Q: The target is a structural phage protein from unclassified Queuovirinae: MTLIVEDGTGLEDANAYVDVAYVEAYATKHGLTFSGTPEEQEAAILVATEYQDTRWGNSLRGRPLRSVQALEFPRLYLNDRYGREIEGVPAGAKDACAEYAIIQRSNGTLYPTPPSDSPQQIKKKKTVVGPITTEKEFVGVVSQGSYLQHPRPDYNMRKYTRSSNGVVR

The starting design is a 65-residue minibinder: DSITILLIIYIIDVYNLYDNFDNYTDNLPEDSPEYKRAKRNLKRRLKRAKRRFKRRLKIVIKLIK

Folding the sequences together gives this model.
């Protein structure tokens, strides 16, 4: 099974916001290179989609359109800066996914080197269910503040997030 | 590589589930119906997160091997 692209209806099994053709068009528009075989490109889109939802999902305004949908978009009660309802998967979210996929191909990762100080606190600071999990070290756990910054796709995603101190576009 | 990124995402998902549980139950008695429901929900969500990770991992392995 390959990419199942979210079409704005809240699919239960979607795993991507965009397909390869979308990312290629985005790359051409911005003078970027989307490298790799078709299979590598699809894997990067799948990974970019999961990264995007993990990084931003808890900060997104509104709530998922359907309780059973696989991805964070589409959303209810998501409005633009003029109060107009945003339906489906907005262009900014698609463009962010495309650029994250391009970055994944170029750099091999969307994360920095695993941070040593923040990601390991699960092991030491929280009671976990089951004694076996308390004895393992978790490596690579990152908070929002530990994420590698990707200026353009991050800016696109911030348009849809809650902000405690500021302007969201 | 894509496999490493999926593992990192899974670890973050698990961390967030425990953090949400801890925050929600911070002021709840352990014998309350609300605490017990939250604990059952946490176990269910952990199992779902594991299944989602396994499903995504199979797809990525198939694509890149």
């Amino acid at each position: 099974m390959t990419l199942i692209v979210e079409d704005g209806t809240g699919l239960e099994d979607a795993n991507a916001y965009v397909d390869v053709a979308y990312v290629e068009a985005y790359a051409t528009k911005h003078g970027l290179t989307f490298s790799g075989t078709p299979e590598e490109q699809e894997a990067a889109i799948l990974v970019a989609t999961e990264y995007q939802d993990t990084r931003w999902g808890n900060s997104l305004r509104g709530r998922p359109l359907r309780s059973v949908q696989a991805l964070e978009f589409p959303r209810l009660y998501l409005n633009d800066r003029y109060g107009r309802e945003i339906e489906g998967v907005p262009a900014g979210a698609k463009d962010a996914c495309a650029e994250y996929a391009i970055i994944q191909r170029s750099n091999g990762t969307l994360y920095p080197t695993p941070p040593s100080d923040s990601p390991q606190q699960i092991k030491k600071k929280k009671t976990v269910v089951g004694p076996i999990t308390t004895e393992k070290e978790f490596v690579g756990v990152v908070s929002q503040g530990s994420y590698l910054q990707h200026p353009r796709p991050d800016y696109n995603m911030r348009k849809y997030t809650r902000s405690s101190n500021g302007v969201v576009r | 590589d894509s496999i490493t990124i999926l593992l990192i995402i899974y670890i973050i998902d698990v961390y967030n589930l425990y953090d949400n549980f801890d925050n929600y139950t911070d002021n709840l008695p352990e014998d309350s119906p609300e605490y017990k429901r939250a604990k059952r929900n946490l176990k269910r969500r952990l199992k779902r997160a594991k299944r989602r990770f396994k499903r995504r991992l199979k797809i990525v392995i198939k694509l890149i091997k």

How does it sit?

A: All structures and outcomes here are computed predictions, not measurements. The binder lays two helices against the target. On the first, Ile5, Leu6, Ile8, Ile9 and Ile12 cover a patch including target Val47, Tyr51, Thr54 and Tyr111. On the second, Arg52 and Arg56 form salt bridges with target Glu50, while Ile59 and Val60 meet target Leu46. Each swap is made in the best binder so far, the template.

Q: Asp22, on the first helix, has no steady target contact. Is Asp22Glu a good or bad idea for binding?

A: Neither, really; predicted binding holds steady. Glutamate keeps the charge and, despite its longer reach, also finds no partner.

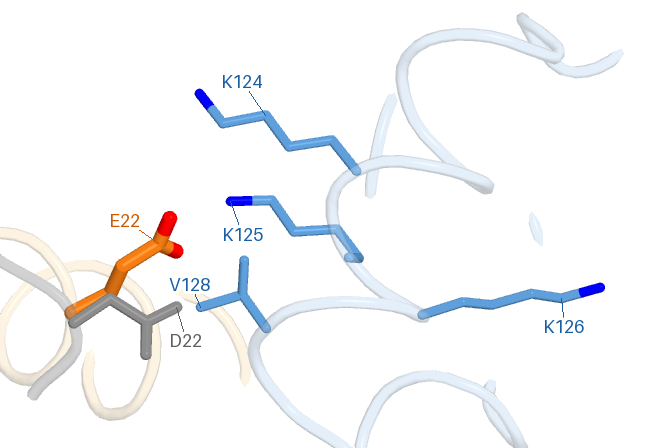
Asp22Glu, with the old side chain gray, the new one orange, and target Lys124, Lys125, Lys126 and Val128 blue. Throughout, dashed lines are the polar contacts of just the one model drawn; a bond that most other predictions lack is treated as absent in the text.

Q: Binder Asp19 also lacks a steady partner. True or false: Asp19Arg would outperform the template.

A: False, they are predicted to tie. Arginine makes no lasting contact either, which may be why reversing the charge matters little.

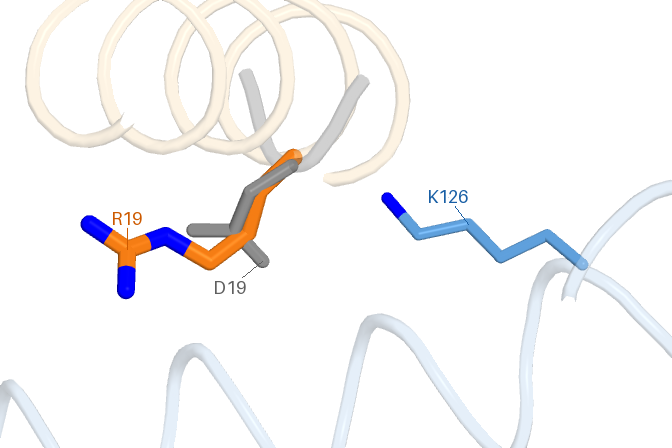
Asp19Arg, shown with target Lys126.

Q: Does Asp19Leu, making that same unengaged position hydrophobic, give tighter binding?

A: No, modelled binding is about as tight. Leucine apparently finds no target surface to bury itself against.

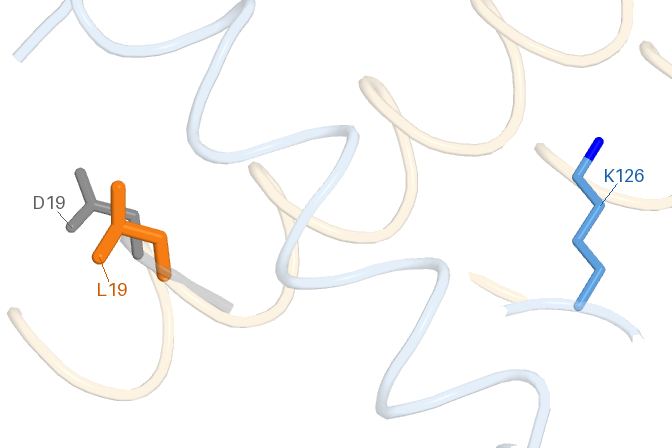
Asp19Leu, shown with target Lys126.

Q: Ile59, on the second helix, rests against target Leu46. Would Ile59Asn be a stronger or weaker candidate?

A: Far weaker, by prediction, and the binder can no longer be placed reliably. A polar amide is probably a poor substitute for hydrophobic packing against leucine.

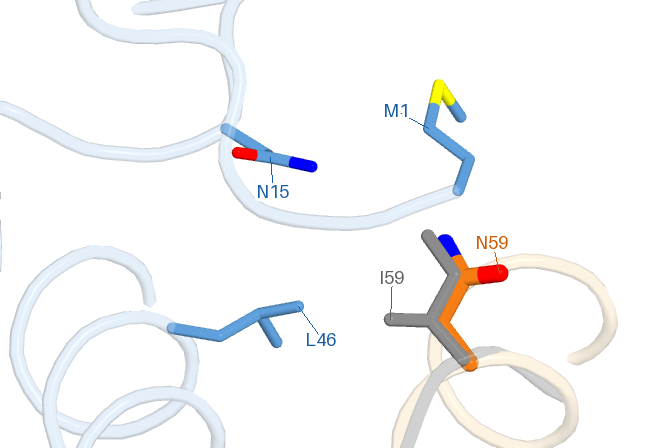
Ile59Asn laid onto the template's pose, with target Met1, Asn15 and Leu46.

Q: Tyr15, in the first helix, has no consistent target contact. Would Tyr15Pro make the binder better?

A: Probably not; the prediction is far worse, with no dependable bound arrangement. Proline lacks a backbone amide hydrogen and likely disrupts the helix that presents so much of the interface.

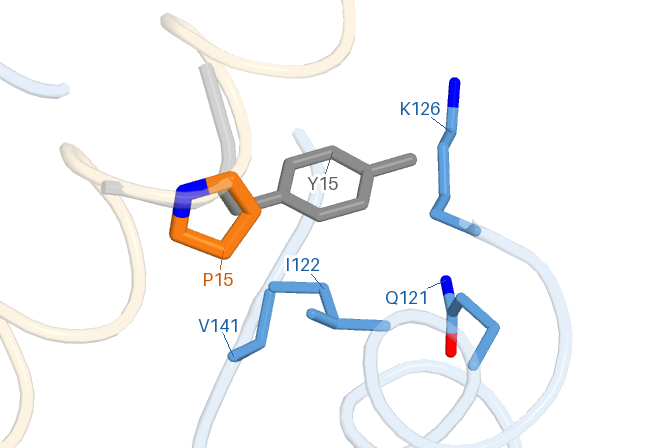
Tyr15Pro laid onto the template's pose, with target Gln121, Ile122, Lys126 and Val141.

Q: Leu63, near the second helix's end, touches target Glu39, Glu42 and Ala43. Leu63Ile: good idea or bad?

A: Bad; predicted binding drops sharply, and the binder's placement becomes uncertain. Isoleucine is the same size but branches closer to the backbone, which may suit both the helix and this surface less well.

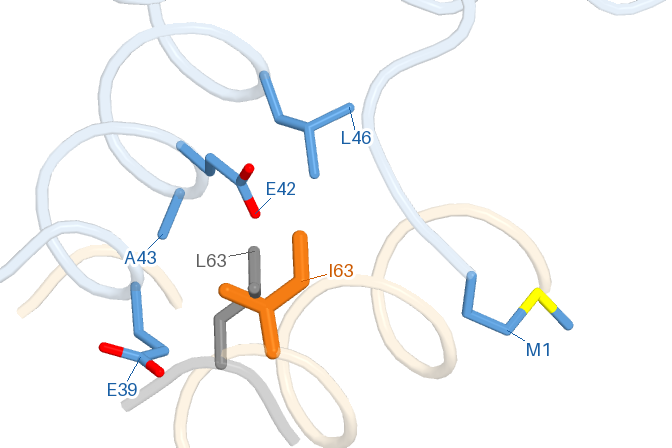
Leu63Ile, with target Glu39, Glu42, Ala43 and Leu46.

Q: True or false: Asp19Tyr, putting a ring at that unpartnered first-helix position, would beat the template.

A: False, the computed result is a tie. Tyrosine gains no steady contact, though binder Ile59 now touches target Thr2. Position 19 seems indifferent to very different side chains.

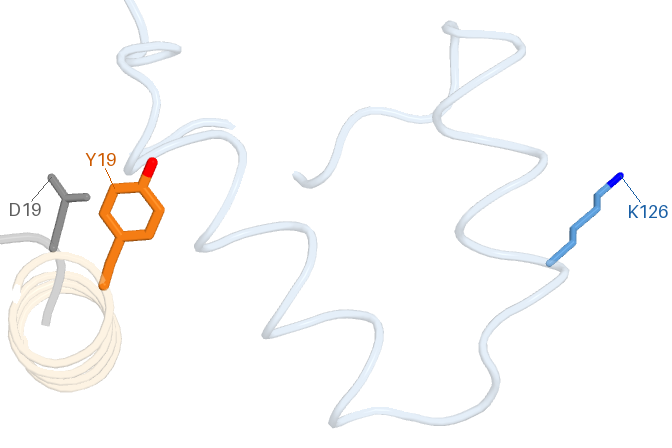
Asp19Tyr, shown with target Lys126.

Q: Lys43, on the second helix, has no regular target partner. Does the Lys43Arg variant bind more tightly?

A: No, just as tightly in the prediction. Arginine keeps the charge and stays unengaged. Elsewhere, binder Arg52 pairs with target Asp53 and binder Ile59 meets target Thr2, without evident benefit.

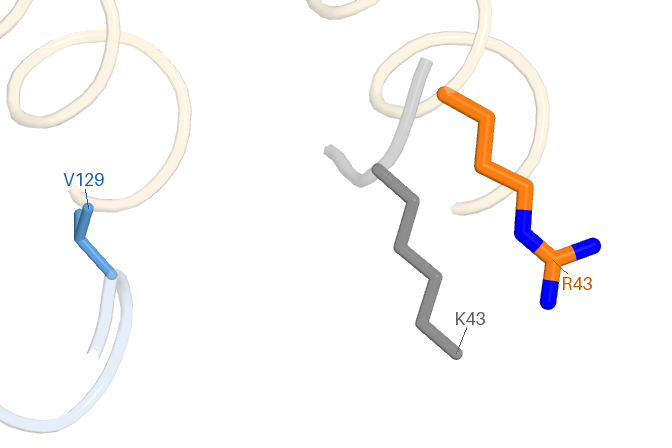
Lys43Arg, shown with target Val129.

Q: Ser2, starting the first helix, grazes target Ala43, Val47 and Gln104. Would Ser2Ile be stronger or weaker?

A: Much weaker, the prediction suggests, with no trustworthy pose to inspect. Isoleucine may be too bulky here, or serine's hydroxyl may help stabilize the start of the helix.

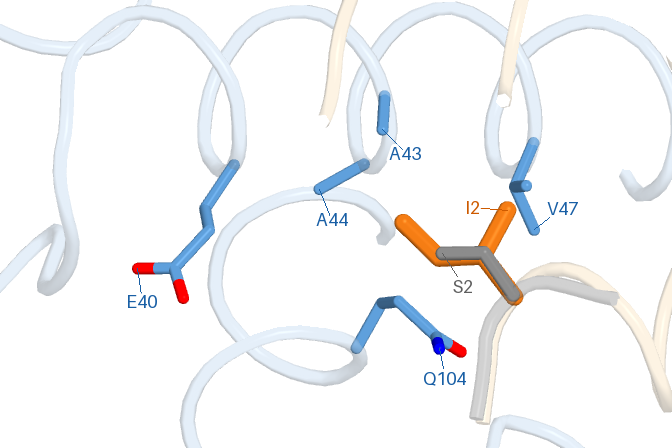
Ser2Ile laid onto the template's pose, with target Ala43, Ala44, Val47 and Gln104.

Q: Asp13, on the first helix, only brushes target Thr54. Would Asp13Arg improve the binder?

A: Probably, yes; it is predicted to be far better and becomes the template. Arginine forms a salt bridge with target Glu50 and a hydrogen bond to target Thr54. Binder Arg52 also pairs with target Asp53, and binder Ile59 touches target Thr2. A long, positive side chain beside this acidic patch plausibly turns repulsion into attraction.

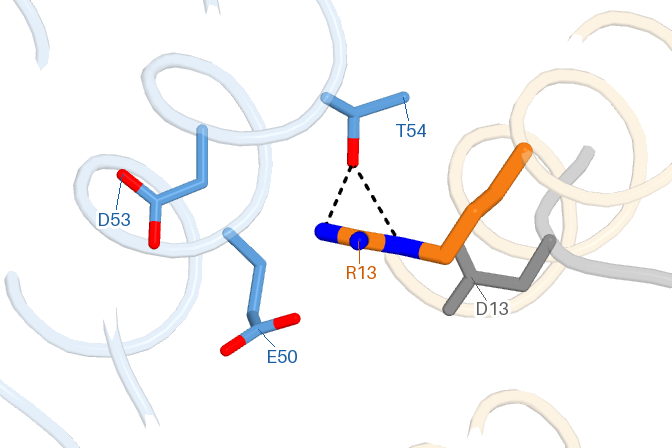
Asp13Arg, with target Glu50, Asp53 and Thr54.

Q: Leu42, on the second helix, makes no lasting target contact. Is Leu42Val a good or bad idea?

A: Neither; expected binding stays level. The smaller valine also stays off the target, so the interface presumably loses nothing.

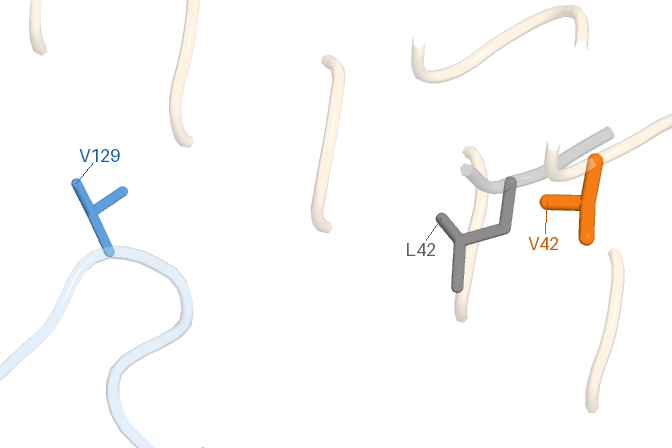
Leu42Val, shown with target Val129.

Q: Binder Ile9 nestles against target Glu50, Tyr51, Thr54 and Tyr111. True or false: Ile9Tyr would outperform the template.

A: False, it is predicted to underperform badly, and no reliable complex emerges. The large ring probably cannot fit a space that suits a compact hydrophobic side chain.

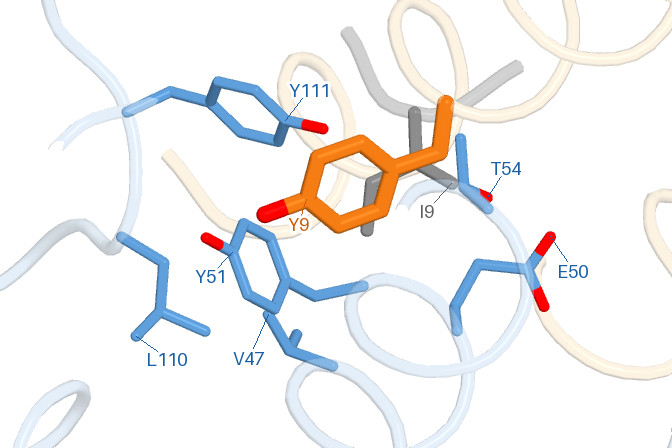
Ile9Tyr, with target Glu50, Tyr51, Thr54 and Tyr111.

Q: Ile5, early in the first helix, contacts target Val47, Thr109 and Tyr111. Does Ile5Leu tighten binding?

A: No, computed binding is about the same. Leucine keeps target Val47 and Tyr111 and exchanges Thr109 for Gln104 and Leu110, while binder Tyr15 reaches target Ser143. One hydrophobic fit seems as good as the other.

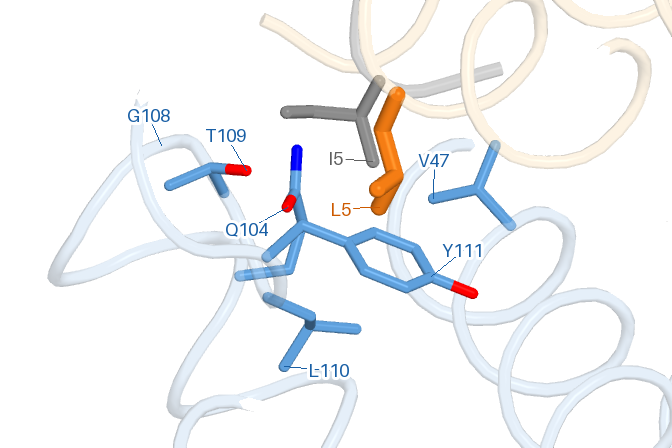
Ile5Leu, with target Val47, Gln104, Thr109, Leu110 and Tyr111.

Q: Binder Leu6 lies against target Leu46, Val47 and Glu50. Would Leu6Asn be a stronger or weaker candidate?

A: Far weaker in the prediction, which leaves the docking unresolved. Shorter, polar asparagine likely gives up the hydrophobic cover over target Leu46 and Val47.

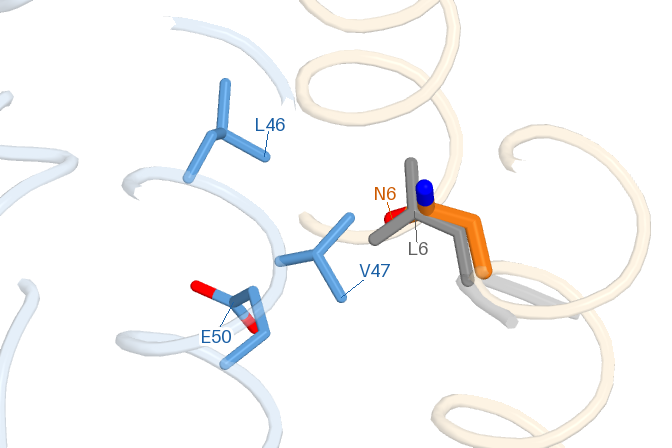
Leu6Asn laid onto the template's pose, with target Leu46, Val47 and Glu50.

Q: Leu7, next along the first helix, has no steady target contact. Would Leu7Thr make the binder better?

A: Probably, yes; predicted binding improves, and Thr7 joins Arg13 in the template. Threonine has no target partner either, and binder Ile59 and Leu63 lose touch with target Thr2, so the contacts do not explain the gain.

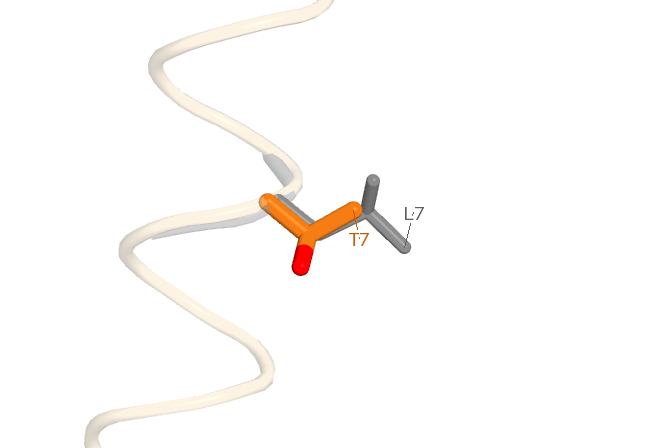
Leu7Thr, with no target residue close enough to draw.

Q: In this template, Leu63 still meets target Glu39, Glu42 and Ala43. Is Leu63Ile a good or bad idea here?

A: Bad; modelled binding drops, though less steeply than before. Isoleucine keeps those partners and adds target Thr2, so lost contacts are not the explanation. Its branching may again be at fault.

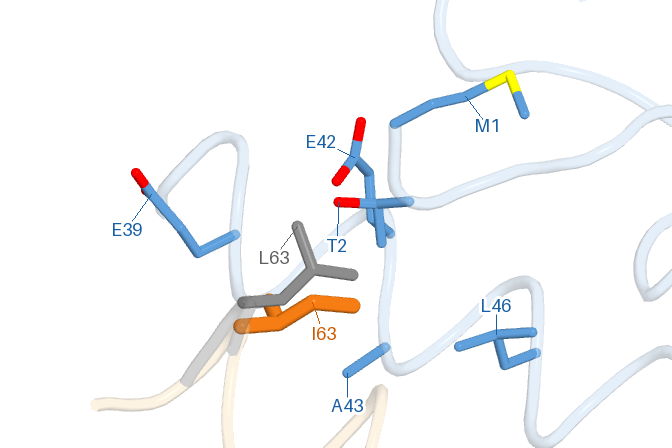
Leu63Ile, with target Thr2, Glu39, Glu42 and Ala43.

Q: Binder Ile5 still touches target Val47, Thr109 and Tyr111. True or false: Ile5Thr would outperform the template.

A: True, it is predicted to bind better, and the swap is kept. Threonine touches target Val47, Gln104, Leu110 and Tyr111, as leucine does, but also hydrogen-bonds to Gln104, which may make the difference. Binder Asp1 regains a backbone hydrogen bond with target Gly108, and binder Leu6 and Ile9 pick up contact with target Val47.

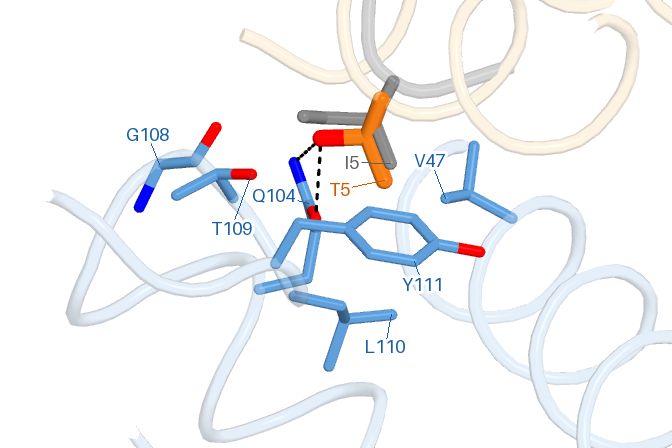
Ile5Thr, with target Val47, Gln104, Gly108, Leu110 and Tyr111.

Q: Which variant is best overall?

A: Ile5Thr/Leu7Thr/Asp13Arg, predicted to be far better than the start, with a confidently modelled interface: DSITTLTIIYIIRVYNLYDNFDNYTDNLPEDSPEYKRAKRNLKRRLKRAKRRFKRRLKIVIKLIK

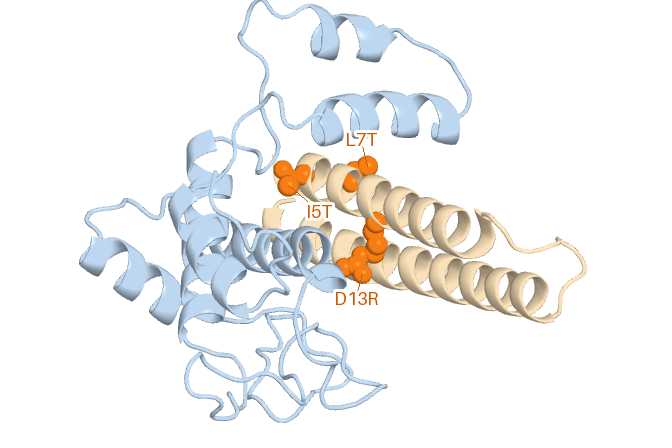
The whole final complex, target pale blue and binder pale orange, with the Ile5Thr/Leu7Thr/Asp13Arg side chains as orange spheres.

Q: What does this target want from a binder?

A: The predictions favor closely fitted hydrophobic packing: binder Leu6 and Ile9 over target Val47, binder Ile8 and Ile12 against target Tyr111, binder Ile59 and Val60 on target Leu46, and binder Leu63 by target Ala43. They favor positive charge around target Glu50 and Asp53, supplied by binder Arg13, Arg52 and Arg56. At binder position 5 they prefer threonine, which can both pack and hydrogen-bond to target Gln104. Threonine also helps at position 7, for unclear reasons.

On the binder, avoid asparagine at 6 or 59, extra bulk at 2 or 9, isoleucine at 63 and proline at 15. Positions 19, 22, 42 and 43 lack steady target contacts and appear to tolerate the swaps tried.